Designing an antibody Fv against SPRY domain-containing protein 7

The target, SPRY domain-containing protein 7 from Pancrustacea: MSTVSVFCCLRGCLDGFKFNSTVPHIPRENPIQLDTAFMGYEVVIVKGGQRVCGAGAALGNAPLVQSKSYFEVKVQQGGSWSIGLATRQTDLSLTKGGMDEFSWCLCSDHIIRHNKQELYKINISNGASGEIAGIQEGDVVGVSFDHIQLKFYVNGTEIDFGVTNVKGTVYPALYVDDGAILDIILDNFNYSPPSGFEKIMLEQSLL

The starting Fv, numbered sequentially along each chain: VH: EVKLVESGGDLVKPGGSLKLSCAASGFTFRRYFMSWVRQTPDKRLEWVATILPVEDLTYYPDSVKGRFTISRDNAKNTLYLQIDSLKSEDTAIYFCARGRFGKGLDYWGQGTSVTVSS VL: DIVMTQSPATLSVTPGDRVSLSCRASQTVHKVAHWYQQKSHESPRLLIKFASESASGIPSRFSGSGSGSDFTLSINSVEPEDVGVYYCQNDHRGIFTFGGGTKLEIK

All structures and binding outcomes here are computed predictions, not assay measurements.

Q: What happens with heavy R to Q at position 100 and G to A at 102, plus light V to K at 29 and D to R at 91?

A: Together they are predicted to impair binding severely. Heavy R100, in CDR-H3, had a salt bridge to target D178, which neutral glutamine cannot form. Heavy G102 and light D91 lay near target E42, and light V29 grazed target Y41. The variant cannot be placed reliably, and no single edit can be blamed.

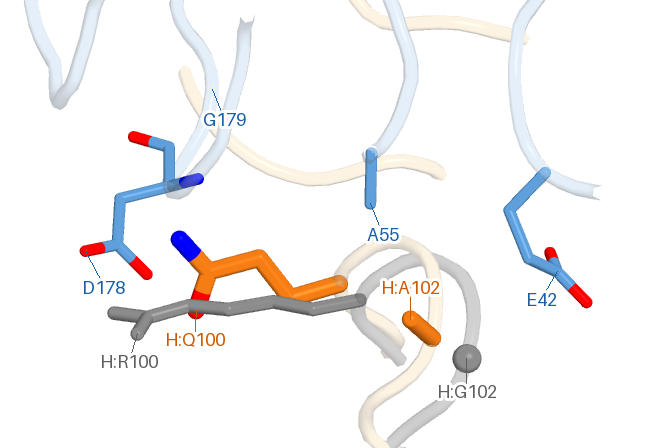
Heavy R to Q at position 100 and G to A at 102 near target E42 and D178, with old side chains gray, new ones orange and target residues blue. Dashes in these pictures mark polar contacts in a single prediction; the discussion ignores those that don't recur across predictions.

Q: How does light V to P at position 32 fare?

A: The calculation strongly disfavors it and finds no dependable binding arrangement. This CDR-L1 valine rested against target Y41 and E42. Proline restricts the backbone and removes its amide hydrogen, so it may distort the loop.

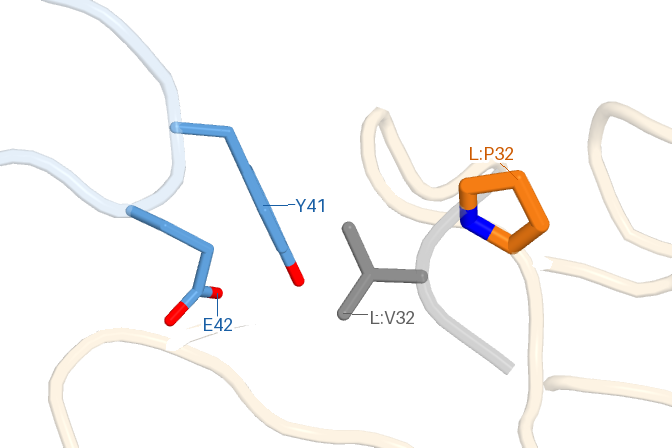
Light V to P at position 32, laid onto the parent's pose beside target Y41 and E42.

Q: What about heavy L to F at position 57 and K to R at 103, with light V to P at 29 and R to N at 93?

A: The modelled interface deteriorates sharply, leaving the docking uncertain. Heavy L57 had touched target V46, heavy K103 had paired with target D177 and D178, and light V29 had brushed target Y41. Light R93, in CDR-L3, had stretched along target M39 to V44, making several hydrogen bonds. Shortening it could be costly, but the edits are not separated.

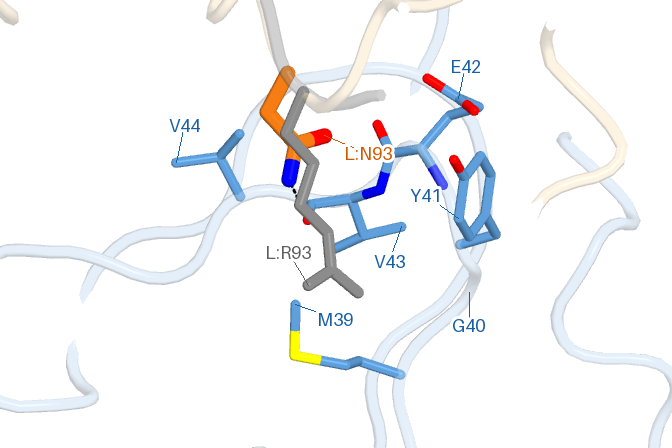
Light R to N at position 93, with target M39 through V44.

Q: What does light D to L at position 91 do?

A: It is predicted to destabilize the complex greatly, and no trustworthy pose emerges. The aspartate sat close to the like charge of target E42. Removing that repulsion is evidently not enough, perhaps because a bulky, oily leucine fits this spot poorly.

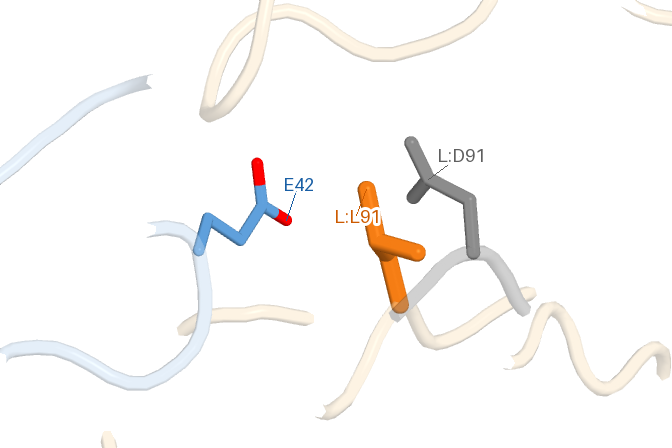
Light D to L at position 91, beside target E42.

Q: What comes of heavy R to K at position 31, with light H to R at 30, D to G at 91 and H to R at 92?

A: This set is predicted to improve binding, and it becomes the parent sequence. Heavy K31, in CDR-H1, gives up a salt bridge to target E137 but touches target Q77 and hydrogen-bonds to the target G78 backbone. Both new light arginines keep the histidines' contacts with target Y41.

Light G91 removes the charge near target E42 without adding bulk, and the heavy G102 backbone gains a hydrogen bond to E42. That may outweigh losses such as the bond from light N90 to target Y41, though credit belongs to the whole set.

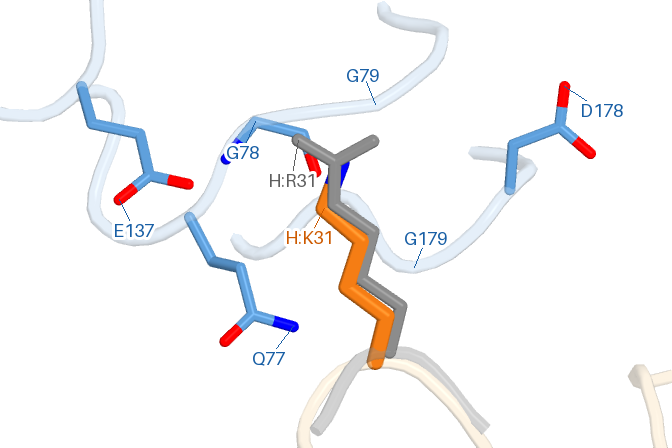
Heavy R to K at position 31, with target Q77, G78 and E137.

Q: How does heavy R to K at position 100 compare?

A: Predicted binding is about the same, so the parent sequence stays. Lysine keeps the positive charge but loses the salt bridge to target D178, suggesting that this pairing is not essential.

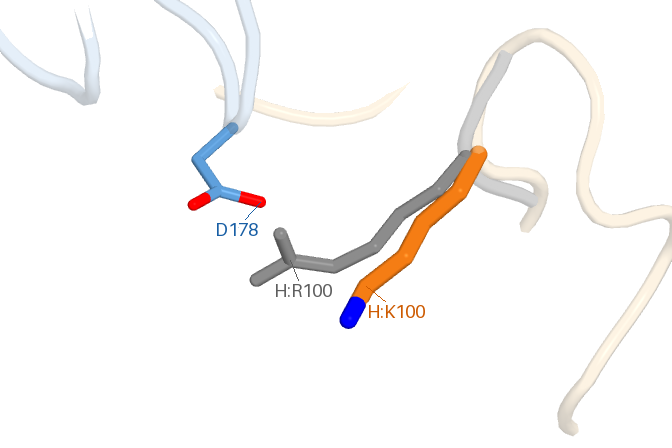
Heavy R to K at position 100, near target D178.

Q: What follows from heavy F to L at position 29 and K to R at 31, with light R to N at both 30 and 93?

A: The combination is heavily disfavored by the calculation, and the pose shifts. Heavy position 29 stays off the target, heavy R31 moves to the target D178 backbone, and light N30 still meets target Y41. Light N93 lacks the arginine's hydrogen bonds to the backbone of target G40, Y41 and V43. Their loss is a plausible cause, though not an isolated one.

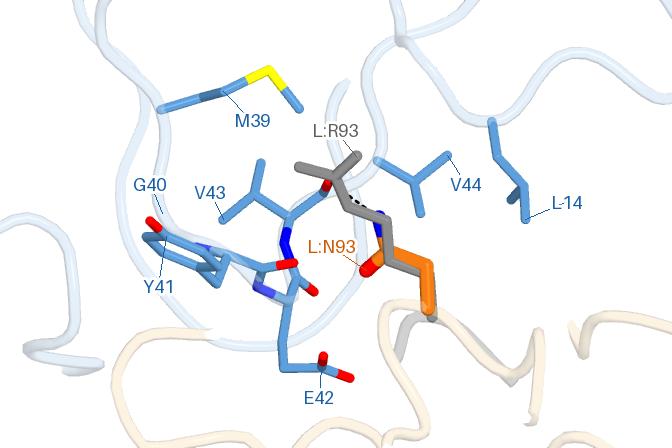
Light R to N at position 93, with target G40, Y41, E42 and V43.

Q: What is the effect of heavy E to G at position 55?

A: A large loss of binding is predicted. This CDR-H2 glutamate lay against target V46 and K47 and formed a salt bridge with target R51, and glycine does neither. The pose shifts, and heavy L52 and V54 lose contacts with target V44, R51 and C53. Heavy D56 takes up a bridge to R51, apparently without compensating.

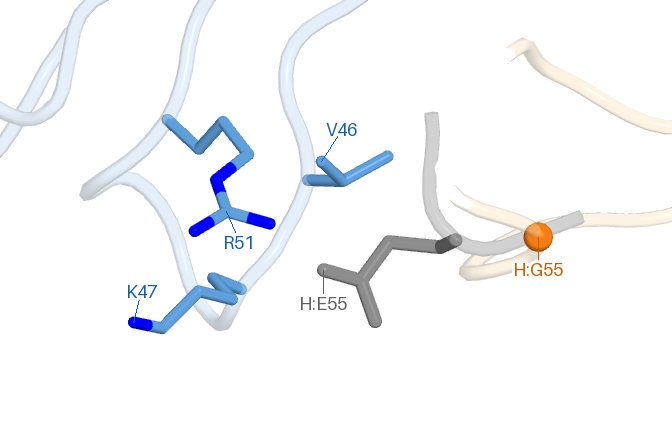
Heavy E to G at position 55, with target V46, K47 and R51.

Q: What is the effect of heavy E to D at position 55?

A: The modelled interface improves, and the edit joins the parent sequence. Aspartate keeps the salt bridge to target R51 while shedding the contacts with V46 and K47. Heavy R30 gains a backbone hydrogen bond to target Q77, and heavy K31 reaches target G179. The shorter acid may let these loops settle more closely.

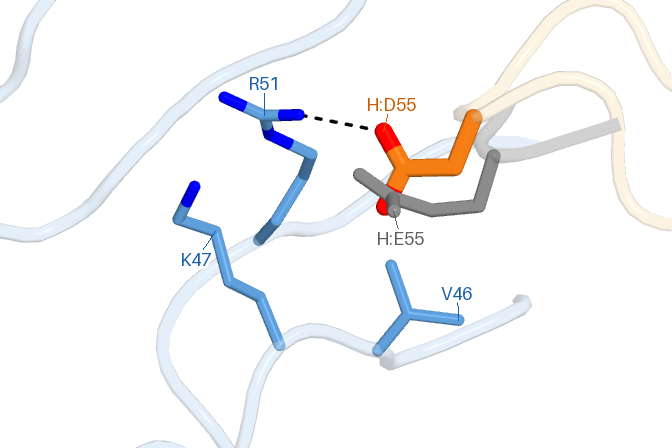
Heavy E to D at position 55, with target V46, K47 and R51.

Q: How does light R to N at position 30 do on its own?

A: The calculation sees little difference, and the edit is not kept. Asparagine loses the arginine's contact with target Y41, and the two heavy-chain contacts just gained also lapse. Touching Y41 from here seems optional.

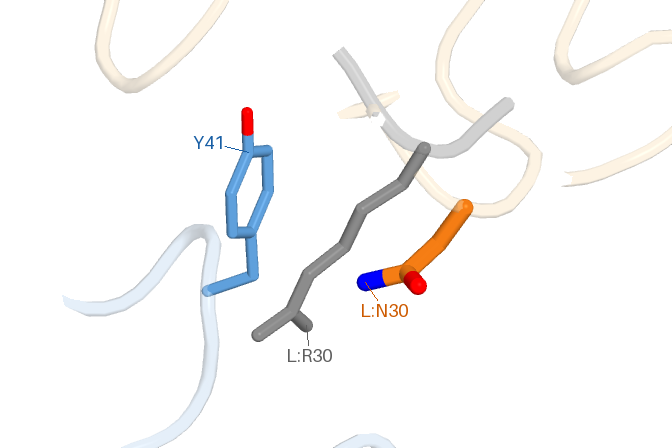
Light R to N at position 30, near target Y41.

Q: What happens with heavy P to A at position 53?

A: It is predicted to impair binding. The CDR-H2 proline skimmed target C53, Q77 and I181, whereas alanine makes no lasting contact. Heavy R30 and K31 also lose contacts with target Q77 and G179, so the smaller residue may leave this patch underfilled.

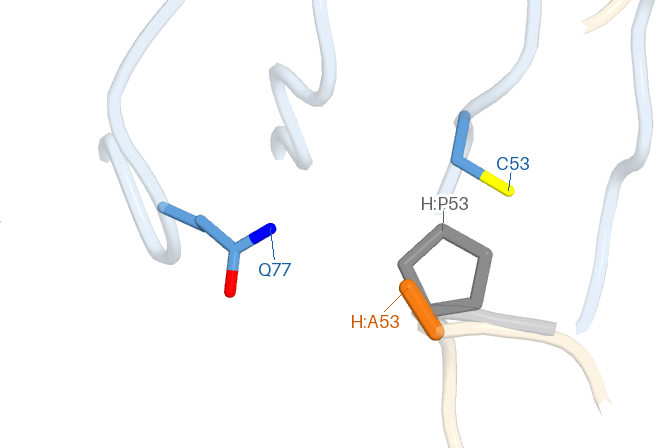
Heavy P to A at position 53, with target C53 and Q77.

Q: What about light R to Y at position 30?

A: The calculation disfavors it. Tyrosine lies against target Y41 as arginine did. Light R93 loses touch with target V44, but other contacts appear, including a salt bridge from light R92 to target E42. The contacts do not clearly explain the decline.

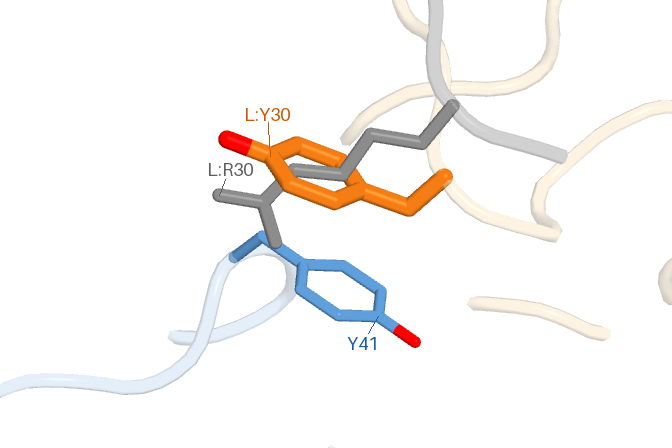
Light R to Y at position 30, beside target Y41.

Q: What does heavy G to L at position 102 do?

A: The edit is predicted to destabilize the complex markedly. Leucine keeps the backbone hydrogen bond to target E42 and adds contact with E42 and A55, so lost contacts are not the explanation. It may crowd the site, or CDR-H3 may need glycine's backbone freedom.

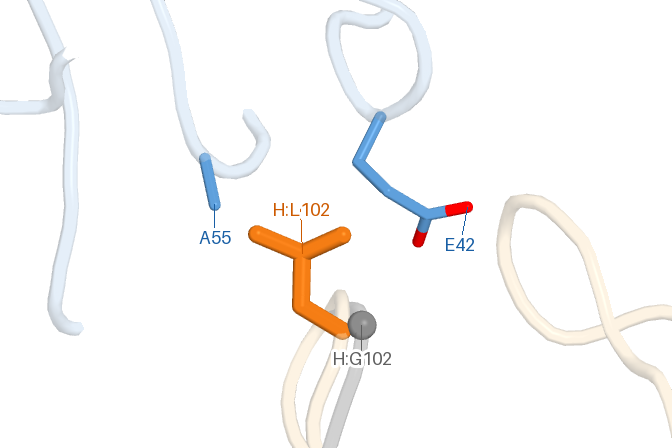
Heavy G to L at position 102, with target E42 and A55.

Q: How does light R to N at position 92 fare?

A: The modelled interface is roughly as good as before, and the parent sequence is retained. Asparagine preserves the hydrogen bond to the target Y41 backbone and trades nonpolar contact with Y41 for a hydrogen bond to target E42. Positive charge appears unnecessary here.

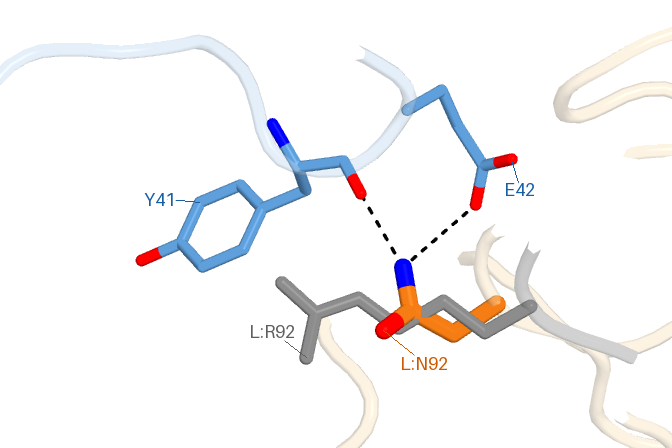
Light R to N at position 92, with target Y41 and E42.

Q: What comes of heavy P to Y at position 53?

A: It is predicted to stabilize the complex and is carried forward. Where proline made only glancing contact, tyrosine nestles against target C53, G179 and I181. Heavy F101 regains target V44, while heavy R30 loses some contact with target Q77. Given the alanine result, the larger ring probably helps by covering this mostly nonpolar patch.

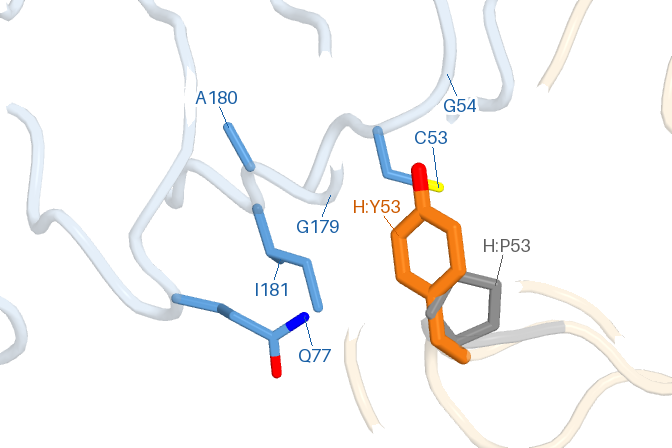
Heavy P to Y at position 53, with target C53, G179 and I181.

That step gives the best design overall, with a confidently modelled interface and predicted binding far better than at the start. It carries the edits to heavy K31, Y53 and D55 and light R30, G91 and R92.

Its sequence: VH: EVKLVESGGDLVKPGGSLKLSCAASGFTFRKYFMSWVRQTPDKRLEWVATILYVDDLTYYPDSVKGRFTISRDNAKNTLYLQIDSLKSEDTAIYFCARGRFGKGLDYWGQGTSVTVSS VL: DIVMTQSPATLSVTPGDRVSLSCRASQTVRKVAHWYQQKSHESPRLLIKFASESASGIPSRFSGSGSGSDFTLSINSVEPEDVGVYYCQNGRRGIFTFGGGTKLEIK

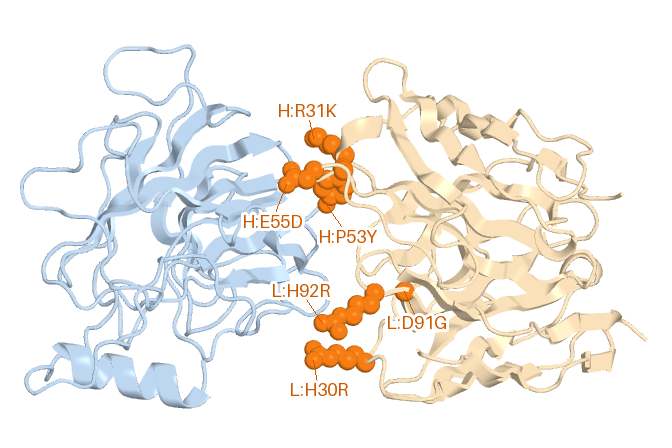
The whole final complex, with the target pale blue, the binder pale orange and side chains that differ from the start as orange spheres.

Q: What does this target want from a binder?

A: The predictions favor nonpolar cover over target V44, C53 and I181, supplied by heavy L52, V54, F101 and an aromatic ring at heavy 53. Beside that patch, target R51 is best met by an acid at heavy 55, preferably aspartate, and heavy R30 links to target Q77 and E137.

Along target G40 to V43, the favored designs offer hydrogen bonds to the backbone from light R93 and a polar residue at light 92. They keep glycine at heavy 102 and light 91, next to target E42, although light G91 and R93 were never tested in isolation.

Heavy 100 tolerates lysine, and light 30 and 92 each tolerate asparagine. The calculations argue against leucine at heavy 102 or light 91, proline at light 32, tyrosine at light 30, alanine at heavy 53 and glycine at heavy 55.